Mutating an antibody against an HTH arsR-type domain-containing protein

Target, an HTH arsR-type domain-containing protein: MSSTESPDLTRMRQSADEAGRLLKALGNPDRLLLLCLLSQGESHVGGLEERLGIGQPTLSQQLGVLRREGLVETRKDGKQVYYRISSPQALAVIQTLYRLYCAEDGQ

Starting antibody Fv, with heavy (H:) and light (L:) chains each numbered sequentially: VH: EVKLVESGGGLVKLGGSLKLSCAASGFTFSRYAMSWVRQTPEKRLELVAAIDDDGSDTYYPDTVKGLFTISRDNAKNTLYLQMSRLKSEDTALYYCTRPSDLGLDDLILDYWGQGTSVTVSS VL: DIVLTQSTSSLSASLGDRVTITCRASQDISGYLSWYQQRPDGTVKLLIYYADNLESGVPSRFSGSGSGTDYSLTITNLEQEDIATYFCQQSGGSPSATFGGGTKLEIK

This is the structural model for those sequences.
Amino acid sequence: MSSTESPDLTRMRQSADEAGRLLKALGNPDRLLLLCLLSQGESHVGGLEERLGIGQPTLSQQLGVLRREGLVETRKDGKQVYYRISSPQALAVIQTLYRLYCAEDGQ
Amino acid sequence: EVKLVESGGGLVKLGGSLKLSCAASGFTFSRYAMSWVRQTPEKRLELVAAIDDDGSDTYYPDTVKGLFTISRDNAKNTLYLQMSRLKSEDTALYYCTRPSDLGLDDLILDYWGQGTSVTVSS
Amino acid sequence: DIVLTQSTSSLSASLGDRVTITCRASQDISGYLSWYQQRPDGTVKLLIYYADNLESGVPSRFSGSGSGTDYSLTITNLEQEDIATYFCQQSGGSPSATFGGGTKLEIK
């Protein structure tokens, strides 16, 4: 007689926790715009500021949240720091949201 | 699991020198800035040095600039603090800390070691 | 130089209480404010970053708030393990990374 949770249910719970953290990190319009832009290629802070019009310190803090949640990563090139999406799950969700919200009917 | 283990503290005479070490494990050391924070006997916390991921940039407050030198060896996953011309006000518990980023612009200190004690005596 | 002031250096409360610890900056620090817990054994943990973001693994009874110059840390349903000293820290917007003087929390 078994009373222990199956390995499959345990894995489902762990996956739900990870997905929940991802969705919480995505639940900000500025962070969604940043990820959308970064889905098109890496960029430094100045490039993101120019394209989105998001001022400091908001831009740096939102990028900081994304980095701390593991959704983007950074690299240095000289004195510039470049951001890129590092989470395939985040990229897939962003692409899905684009299809659902930005695609015209009949596409 | 992230671990930071400081060593090299002890008793040292006024004007003396001491080199602290911090052994890091559980993360990719070369992708993070590192820093040292000290706690005085009055329990005040003070950043005393920070170094970026590849060691090309450093920061020191005026209180220790020219006296302390932070360095890192990314091949050995080790952070160092060289202290010189020690004064009584340098008596403190010295923590190795890991910022959340590769650079020094935002020093959110994710992880702290246990600290190593430095006592400067006359 | 930016100065962080924790006006209460020591605070006594009962288990199950709600407590609030304040931190005031000498000038606008734009939400670059972190909170740390230092337990009696010297162990230090990050609790809150960017004023109100809860660090992963920190119990949800901890929360942060504030903007500009005025910030606070709130602990609800106080537990024995919450006996500690709490420090605010300016994490960005200035190279100094200044800490507040700390607030020691005791259970009566």
């Amino acid at each position: 007689m078994s009373s222990t949770e199956s390995p499959d249910l345990t894995r489902m719970r762990q996956s739900a926790d990870e997905a929940g953290r991802l969705l919480k990190a995505l639940g900000n319009p500025d962070r969604l715009l940043l990820l959308c832009l970064l889905s098109q290629g890496e960029s430094h802070v100045g490039g993101l500021e120019e394209r989105l019009g998001i001022g400091q310190p908001t831009l740096s803090q939102q990028l900081g949240v994304l980095r701390r949640e593991g959704l983007v990563e950074t690299r240095k090139d000289g004195k510039q720091v470049y951001y890129r999406i590092s989470s395939p799950q985040a990229l897939a969700v962003i692409q899905t949201l684009y299809r659902l919200y930005c695609a015209e009917d009949g596409q | 699991e992230v671990k930071l283990v400081e060593s090299g503290g002890g008793l040292v005479k006024l004007g003396g020198s001491l080199k602290l070490s911090c052994a890091a494990s559980g993360f990719t050391f070369s992708r993070y800035a590192m820093s040292w924070v000290r706690q005085t006997p009055e329990k005040r916390l003070e950043l005393v040095a920070a170094i970026d991921d590849d060691g090309s940039d450093t920061y020191y407050p005026d209180t220790v600039k020219g006296l302390f030198t932070i360095s890192r060896d990314n091949a050995k996953n080790t952070l160092y603090l060289q202290m010189s011309r020690l004064k009584s006000e340098d008596t403190a518990l010295y923590y190795c800390t890991r910022p959340s980023d590769l650079g020094l612009d935002d020093l959110i200190l994710d992880y702290w070691g246990q600290g190593t004690s430095v006592t400067v005596s006359s | 130089d930016i100065v962080l002031t924790q006006s209460t250096s020591s605070l006594s409360a009962s288990l199950g209480d709600r407590v609030t610890i304040t931190c005031r900056a000498s000038q606008d620090i734009s939400g670059y404010l972190s909170w740390y817990q230092q337990r009696p054994d010297g162990t230090v943990k990050l609790l809150i970053y960017y004023a109100d973001n809860l660090e992963s693994g920190v119990p949800s009874r901890f929360s942060g708030s504030g903007s500009g110059t005025d910030y606070s840390l709130t602990i609800t349903n106080l537990e024995q393990e919450d006996i500690a000293t709490y420090f605010c820290q300016q994490s960005g917007g200035s190279p100094s990374a200044t800490f507040g003087g700390g607030t020691k929390l005791e259970i009566k």

Every structure here is computed, and every statement about binding rests on a prediction, not a measurement.

Problem 1. In the starting design, our first baseline, L:Asn53 in CDR-L2 only grazes target Val65. What does L:N53Y do?

Solution. It is predicted to be neutral, so the baseline stands. Tyrosine packs against Val65 and hydrogen-bonds to target Arg31, but these added contacts bring no evident advantage.

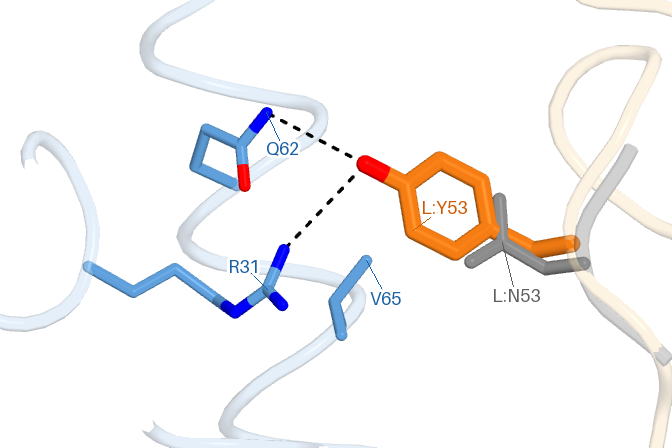
L:N53Y near target Arg31, Gln62 and Val65, with the old side chain gray, the new one orange and target residues blue. In every panel, a dashed line is a polar contact in that particular model; the discussion ignores those that don't recur across predictions.

Problem 2. H:Ile108 in CDR-H3 packs against target Arg68, while L:Asn53 brushes Val65. How does H:I108G with L:N53E fare?

Solution. The predicted loss is large, and no reliable pose emerges. Glycine removes the side chain lying against Arg68, and glutamate puts a charge beside nonpolar Val65. Either could be responsible.

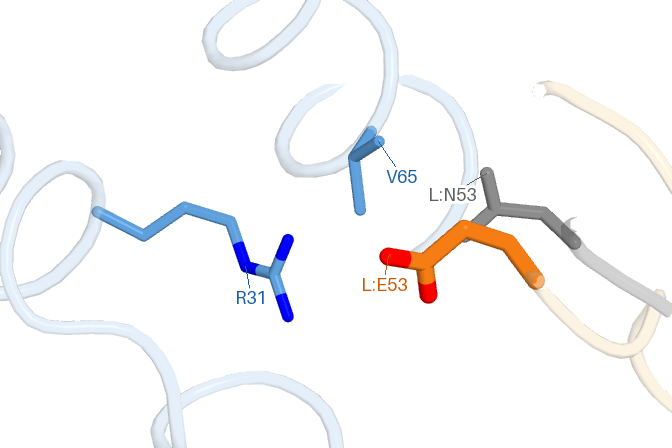
L:N53E with target Arg31 and Val65.

Problem 3. H:Asp110 in CDR-H3 forms a salt bridge with target Arg68. L:Ser30 in CDR-L1 rests on target Pro57 and hydrogen-bonds to Gln61 through backbone. What follows from H:D110E and L:S30E?

Solution. Affinity is expected to stay about the same, and neither is kept. H:Glu110 retains the salt bridge and also packs on Arg68, while L:Glu30 repeats serine's contacts. Preserving the charge and the backbone bond probably explains the tolerance.

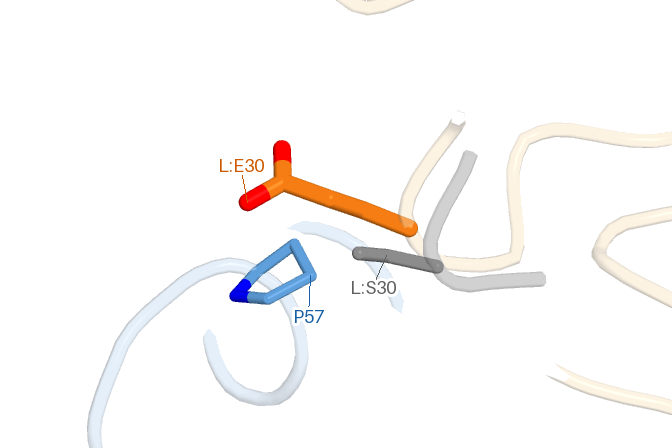
L:S30E beside target Pro57.

Problem 4. This trial combines L:S30K, at the same contact with target Pro57 and Gln61, with L:P95Y, at a CDR-L3 position lacking any lasting target contact. What is the effect?

Solution. The pair is expected to hurt. Lysine keeps serine's contacts and tyrosine finds none that persist, while H:Leu102 loses target Thr74. A positive charge may suit this basic surface poorly, or replacing proline may disturb the loop.

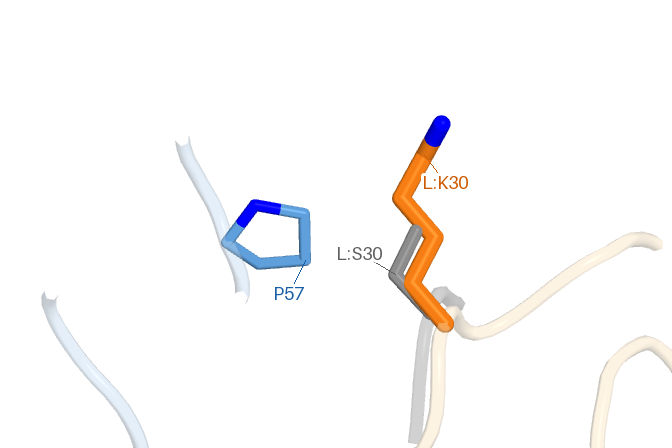
L:S30K beside target Pro57.

Problem 5. H:Leu102 in CDR-H3 lies against target Thr74, Arg75 and Lys76. Does the isomeric swap H:L102I matter?

Solution. It yields a predicted gain and becomes the baseline. The pose shifts, placing isoleucine against target Gly64 and Arg68. H:Asp101 gains a backbone hydrogen bond to Arg67, and H:Leu104 packs on Val81. The gain comes even though H:Asp52, H:Asp53 and H:Asp54 lose their salt bridges to Lys76 and H:Arg98 approaches the like-charged Arg68. Isoleucine branches nearer the backbone, which may favor a different seating of the loop.

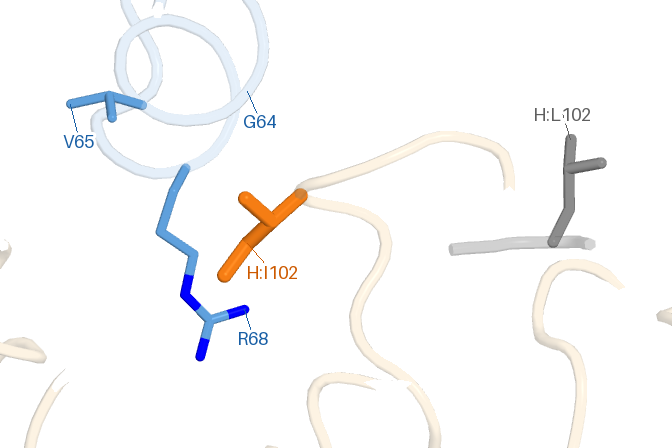
H:L102I with target Gly64, Val65 and Arg68, the old binder superimposed on the new pose.

Problem 6. In CDR-L2, L:Tyr50 packs against target Gln61, and L:Ser56 skims Arg21. What happens with L:Y50Q and L:S56D?

Solution. The predicted effect is strongly negative, leaving no dependable pose. Losing the broad aromatic face against the target helix is a plausible cause, though the aspartate may contribute.

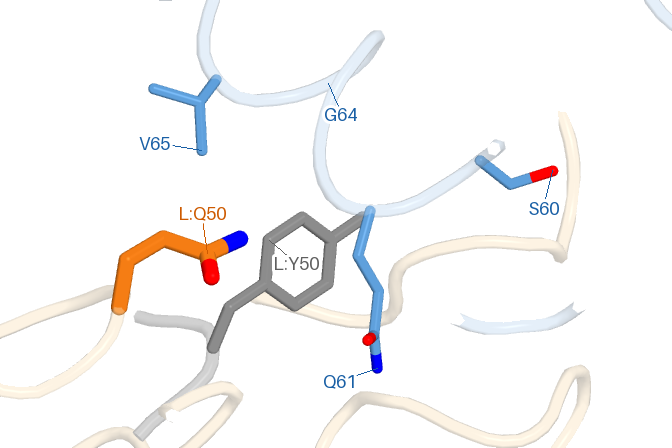
L:Y50Q with target Ser60, Gln61, Gly64 and Val65.

Problem 7. L:Gly31 in CDR-L1 hardly reaches target Gln61, and L:Asn53 now packs on Val65. How do L:G31Q and L:N53L compare with the baseline?

Solution. Together they are expected to reduce affinity. Glutamine only grazes Gln61, and leucine, though nonpolar, makes less contact with Val65. The pose shifts, restoring the salt bridges to target Lys76 but losing the H:Ile102 contact with Gly64 and the H:Asp101 backbone bond to Arg67. The Lys76 bridges apparently cannot ensure a gain by themselves.

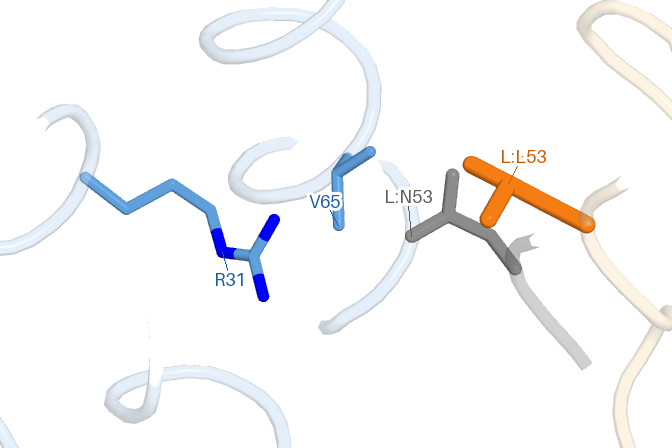
L:N53L with target Arg31 and Val65.

Problem 8. Framework residue L:Tyr49 packs against target Val65 and Arg68, while L:Gly31 sits at the edge of Gln61. What comes of L:G31D with L:Y49H?

Solution. This is predicted to be severely deleterious, and the model cannot place the antibody with confidence. The smaller, more polar histidine may cover Val65 and Arg68 poorly, but this trial cannot separate the mutations.

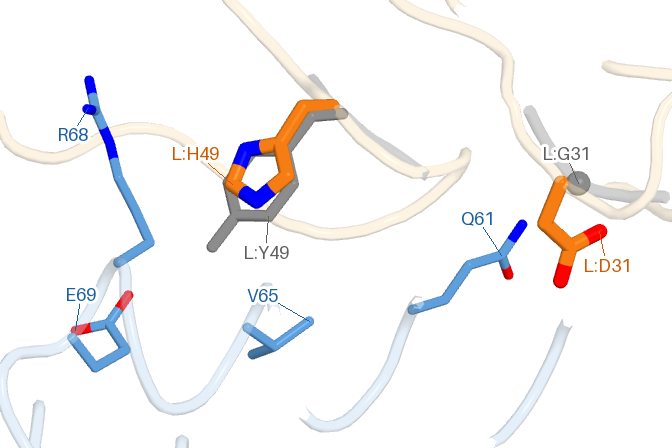
L:Y49H and L:G31D overlaid on the earlier design's pose, with target Gln61, Val65, Arg68 and Glu69.

Problem 9. Now L:G31R accompanies L:Y49H, replacing the same glycine near target Gln61 and tyrosine on Val65 and Arg68. Does the opposite charge change the answer?

Solution. Again there is a large predicted loss and no trustworthy pose. The same result with either charge casts suspicion on the shared histidine, although losing glycine is also common to both trials.

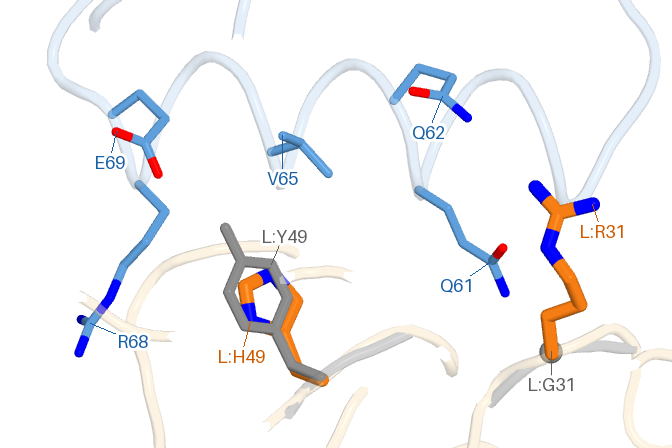
L:Y49H and L:G31R overlaid on the earlier design's pose, with target Gln61, Gln62, Val65, Arg68 and Glu69.

Problem 10. H:Ile102 packs against target Gly64 and Arg68. What does H:I102Q do?

Solution. The predicted effect is negative. Glutamine leaves that site and merely brushes target Lys76 and Val81. H:Ser100 gains hydrogen bonds to Arg67 and Arg68, but the H:Asp101 backbone bond and H:Leu104 packing disappear. Since leucine also trails isoleucine, this position seems to favor both nonpolar character and a particular shape.

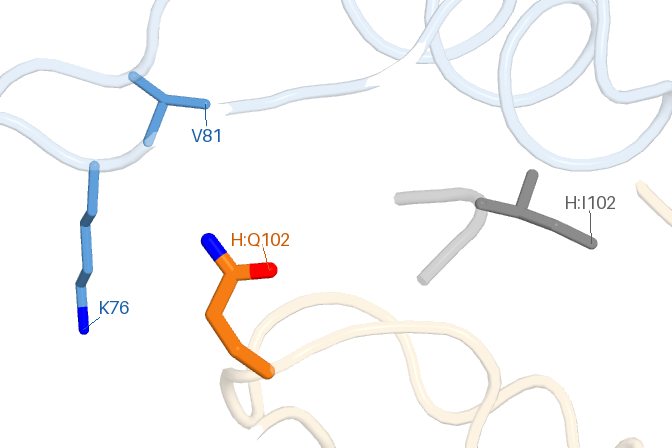
H:I102Q with target Lys76 and Val81, the old binder superimposed on the new pose.

Problem 11. H:Asp101 has a backbone hydrogen bond with target Arg67, and L:Tyr50 lies on Gln61. How does H:D101S with L:Y50W fare?

Solution. The pair is expected to hurt badly, and no convincing pose is found. Serine removes a negative charge near Arg67, while tryptophan may be too bulky for tyrosine's place. Their shares are unresolved.

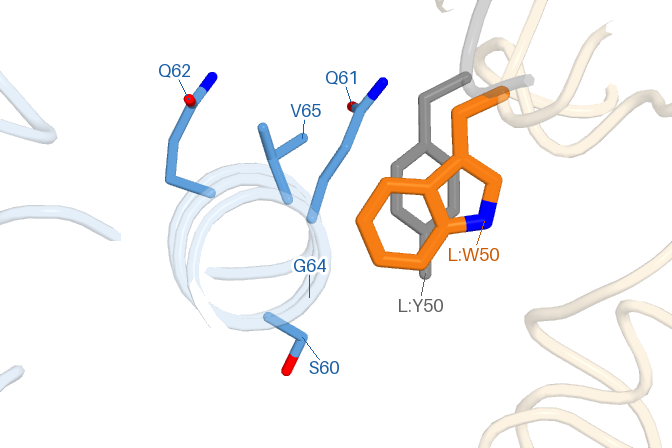
L:Y50W with target Ser60, Gln61, Gln62, Gly64 and Val65.

Problem 12. H:Pro99 in CDR-H3 has no persistent target contact, and L:Ser30 meets target Pro57 and Gln61. What results from H:P99G with L:S30E?

Solution. The combination is predicted to be beneficial, and both join H:L102I in the baseline. Neither position changes its contacts, but the pose moves. H:Asp53 forms a salt bridge with target Lys76, H:Asp101 trades its backbone bond for a salt bridge with Arg67, and H:Ile108 packs on Arg68. H:Arg98 withdraws from Arg68, and H:Ile102 leaves Gly64. Glycine's flexibility may let the loop pair its charges better, though glutamate's contribution cannot be excluded.

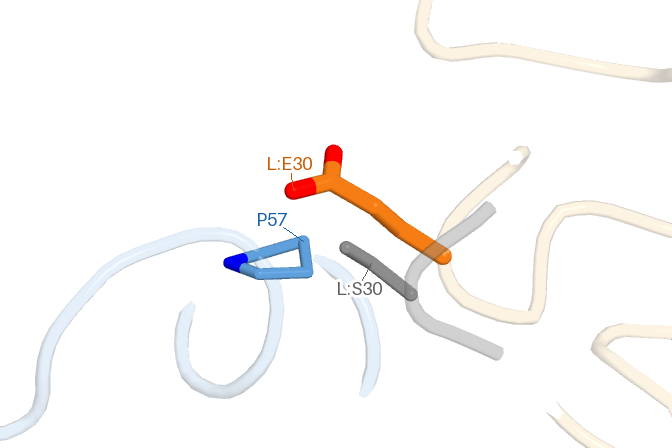
L:S30E beside target Pro57.

Problem 13. In CDR-H3, H:Gly103 skims target Lys76 and H:Ile108 packs on Arg68. What is the effect of H:G103D and H:I108E?

Solution. A loss is predicted. Neither acid forms a salt bridge: aspartate grazes Lys76 and Val81, and glutamate scarcely meets Arg68. H:Ile102 picks up Val81. Nonpolar packing on the arginine may be worth more than another nearby charge, although replacing glycine could also strain the loop.

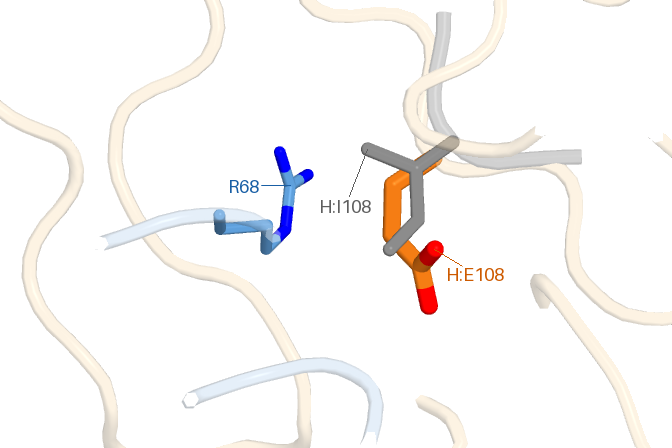
H:I108E beside target Arg68.

Problem 14. H:Asp53 in CDR-H2 forms a salt bridge with target Lys76, and L:Tyr50 covers Gln61, Gly64 and Val65. What do H:D53W and L:Y50I do?

Solution. They are expected to reduce affinity sharply, with no credible pose. Tryptophan cannot make a salt bridge, and isoleucine lacks a flat ring. Every L:Tyr50 replacement has accompanied a large predicted loss, suggesting a specific fit, though none is tested alone.

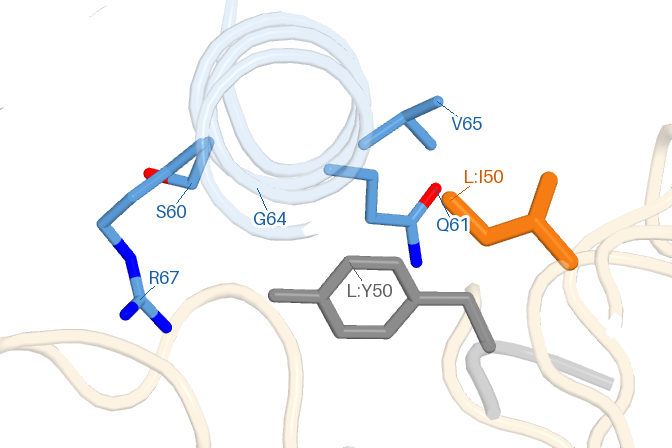
L:Y50I with target Ser60, Gln61, Gly64, Val65 and Arg67.

Problem 15. In CDR-L1, L:Gly31 lightly touches target Gln61, and L:Tyr32 packs against Pro57 and Gln61. How do L:G31D and L:Y32W fare?

Solution. They are expected to enhance affinity, and both enter the baseline. The contact partners stay the same, so they do not explain the gain. Tryptophan may cover Pro57 more fully, or aspartate may complement the basic surface. Aspartate's acceptance here further implicates L:Y49H in trial 8, albeit on a different baseline.

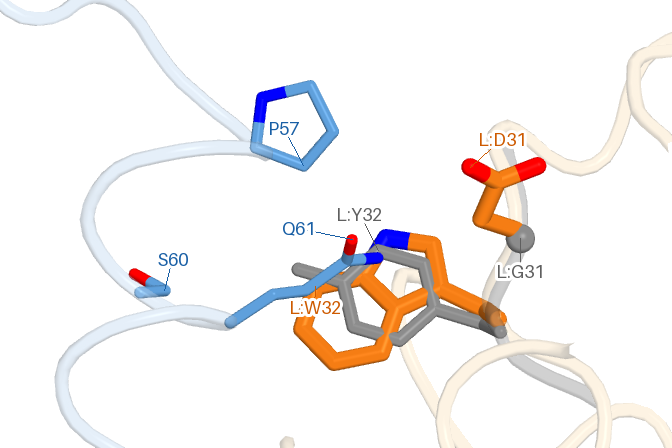
L:Y32W and L:G31D with target Pro57, Ser60 and Gln61.

Problem 16. H:Ile108 packs on target Arg68, and H:Asp110 forms a salt bridge with it. What follows from H:I108S and H:D110S?

Solution. The pair is predicted to be deleterious and is not kept. Both serines only brush Arg68. H:Arg31 loses its hydrogen bond to the target Thr74 backbone, and H:Ile102 leaves Arg67. New hydrogen bonds from H:Ser100 and a salt bridge from H:Asp54 to Lys76 apparently cannot replace the lost packing and charge.

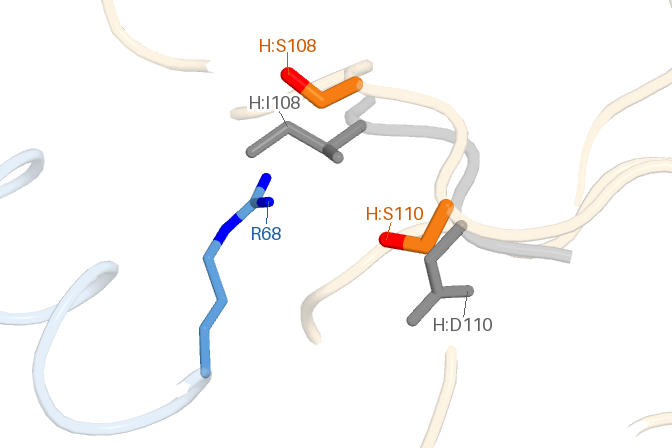
H:I108S and H:D110S beside target Arg68.

The best design comes from trial 15 and carries H:P99G, H:L102I, L:S30E, L:G31D and L:Y32W. Its predicted gain over the start is large, and its modelled interface is moderately confident.

Final sequence: VH: EVKLVESGGGLVKLGGSLKLSCAASGFTFSRYAMSWVRQTPEKRLELVAAIDDDGSDTYYPDTVKGLFTISRDNAKNTLYLQMSRLKSEDTALYYCTRGSDIGLDDLILDYWGQGTSVTVSS VL: DIVLTQSTSSLSASLGDRVTITCRASQDIEDWLSWYQQRPDGTVKLLIYYADNLESGVPSRFSGSGSGTDYSLTITNLEQEDIATYFCQQSGGSPSATFGGGTKLEIK

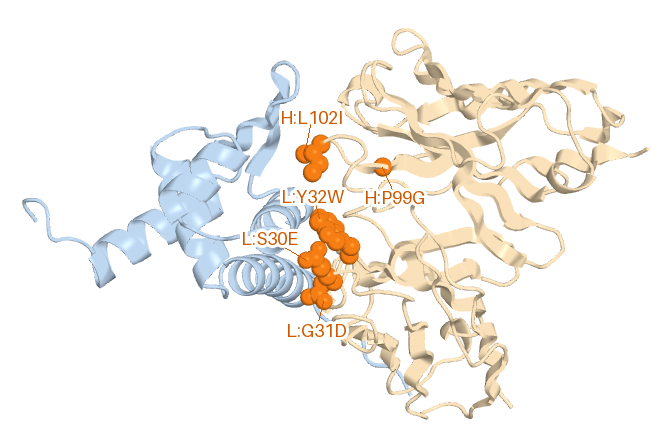
The final complex, with the target pale blue, the binder pale orange and side chains differing from the start as orange spheres.

The predictions favor a binder that meets this target's arginines with both acids and nonpolar packing. Target Arg68 pairs with H:Asp110 and L:Glu55 and lies against H:Ile108 and L:Tyr49. Target Arg67 pairs with H:Asp101 and H:Asp106 and lies against H:Ile102, where isoleucine outperforms leucine and glutamine. On the neighboring strand, Lys76 takes H:Asp52 and H:Asp53, though these bridges come and go, and the Thr74 backbone bonds to H:Arg31.

Along the target helix from Pro57 to Val65, the predictions favor aromatic cover from L:Trp32, L:Tyr50 and L:Tyr49, with acids accommodated at L:30 and L:31. They argue against replacing those tyrosines, putting small or polar residues at H:108, or stripping acids from beside the arginines. Most of this evidence comes from paired mutations, so only the preference at H:102 is isolated.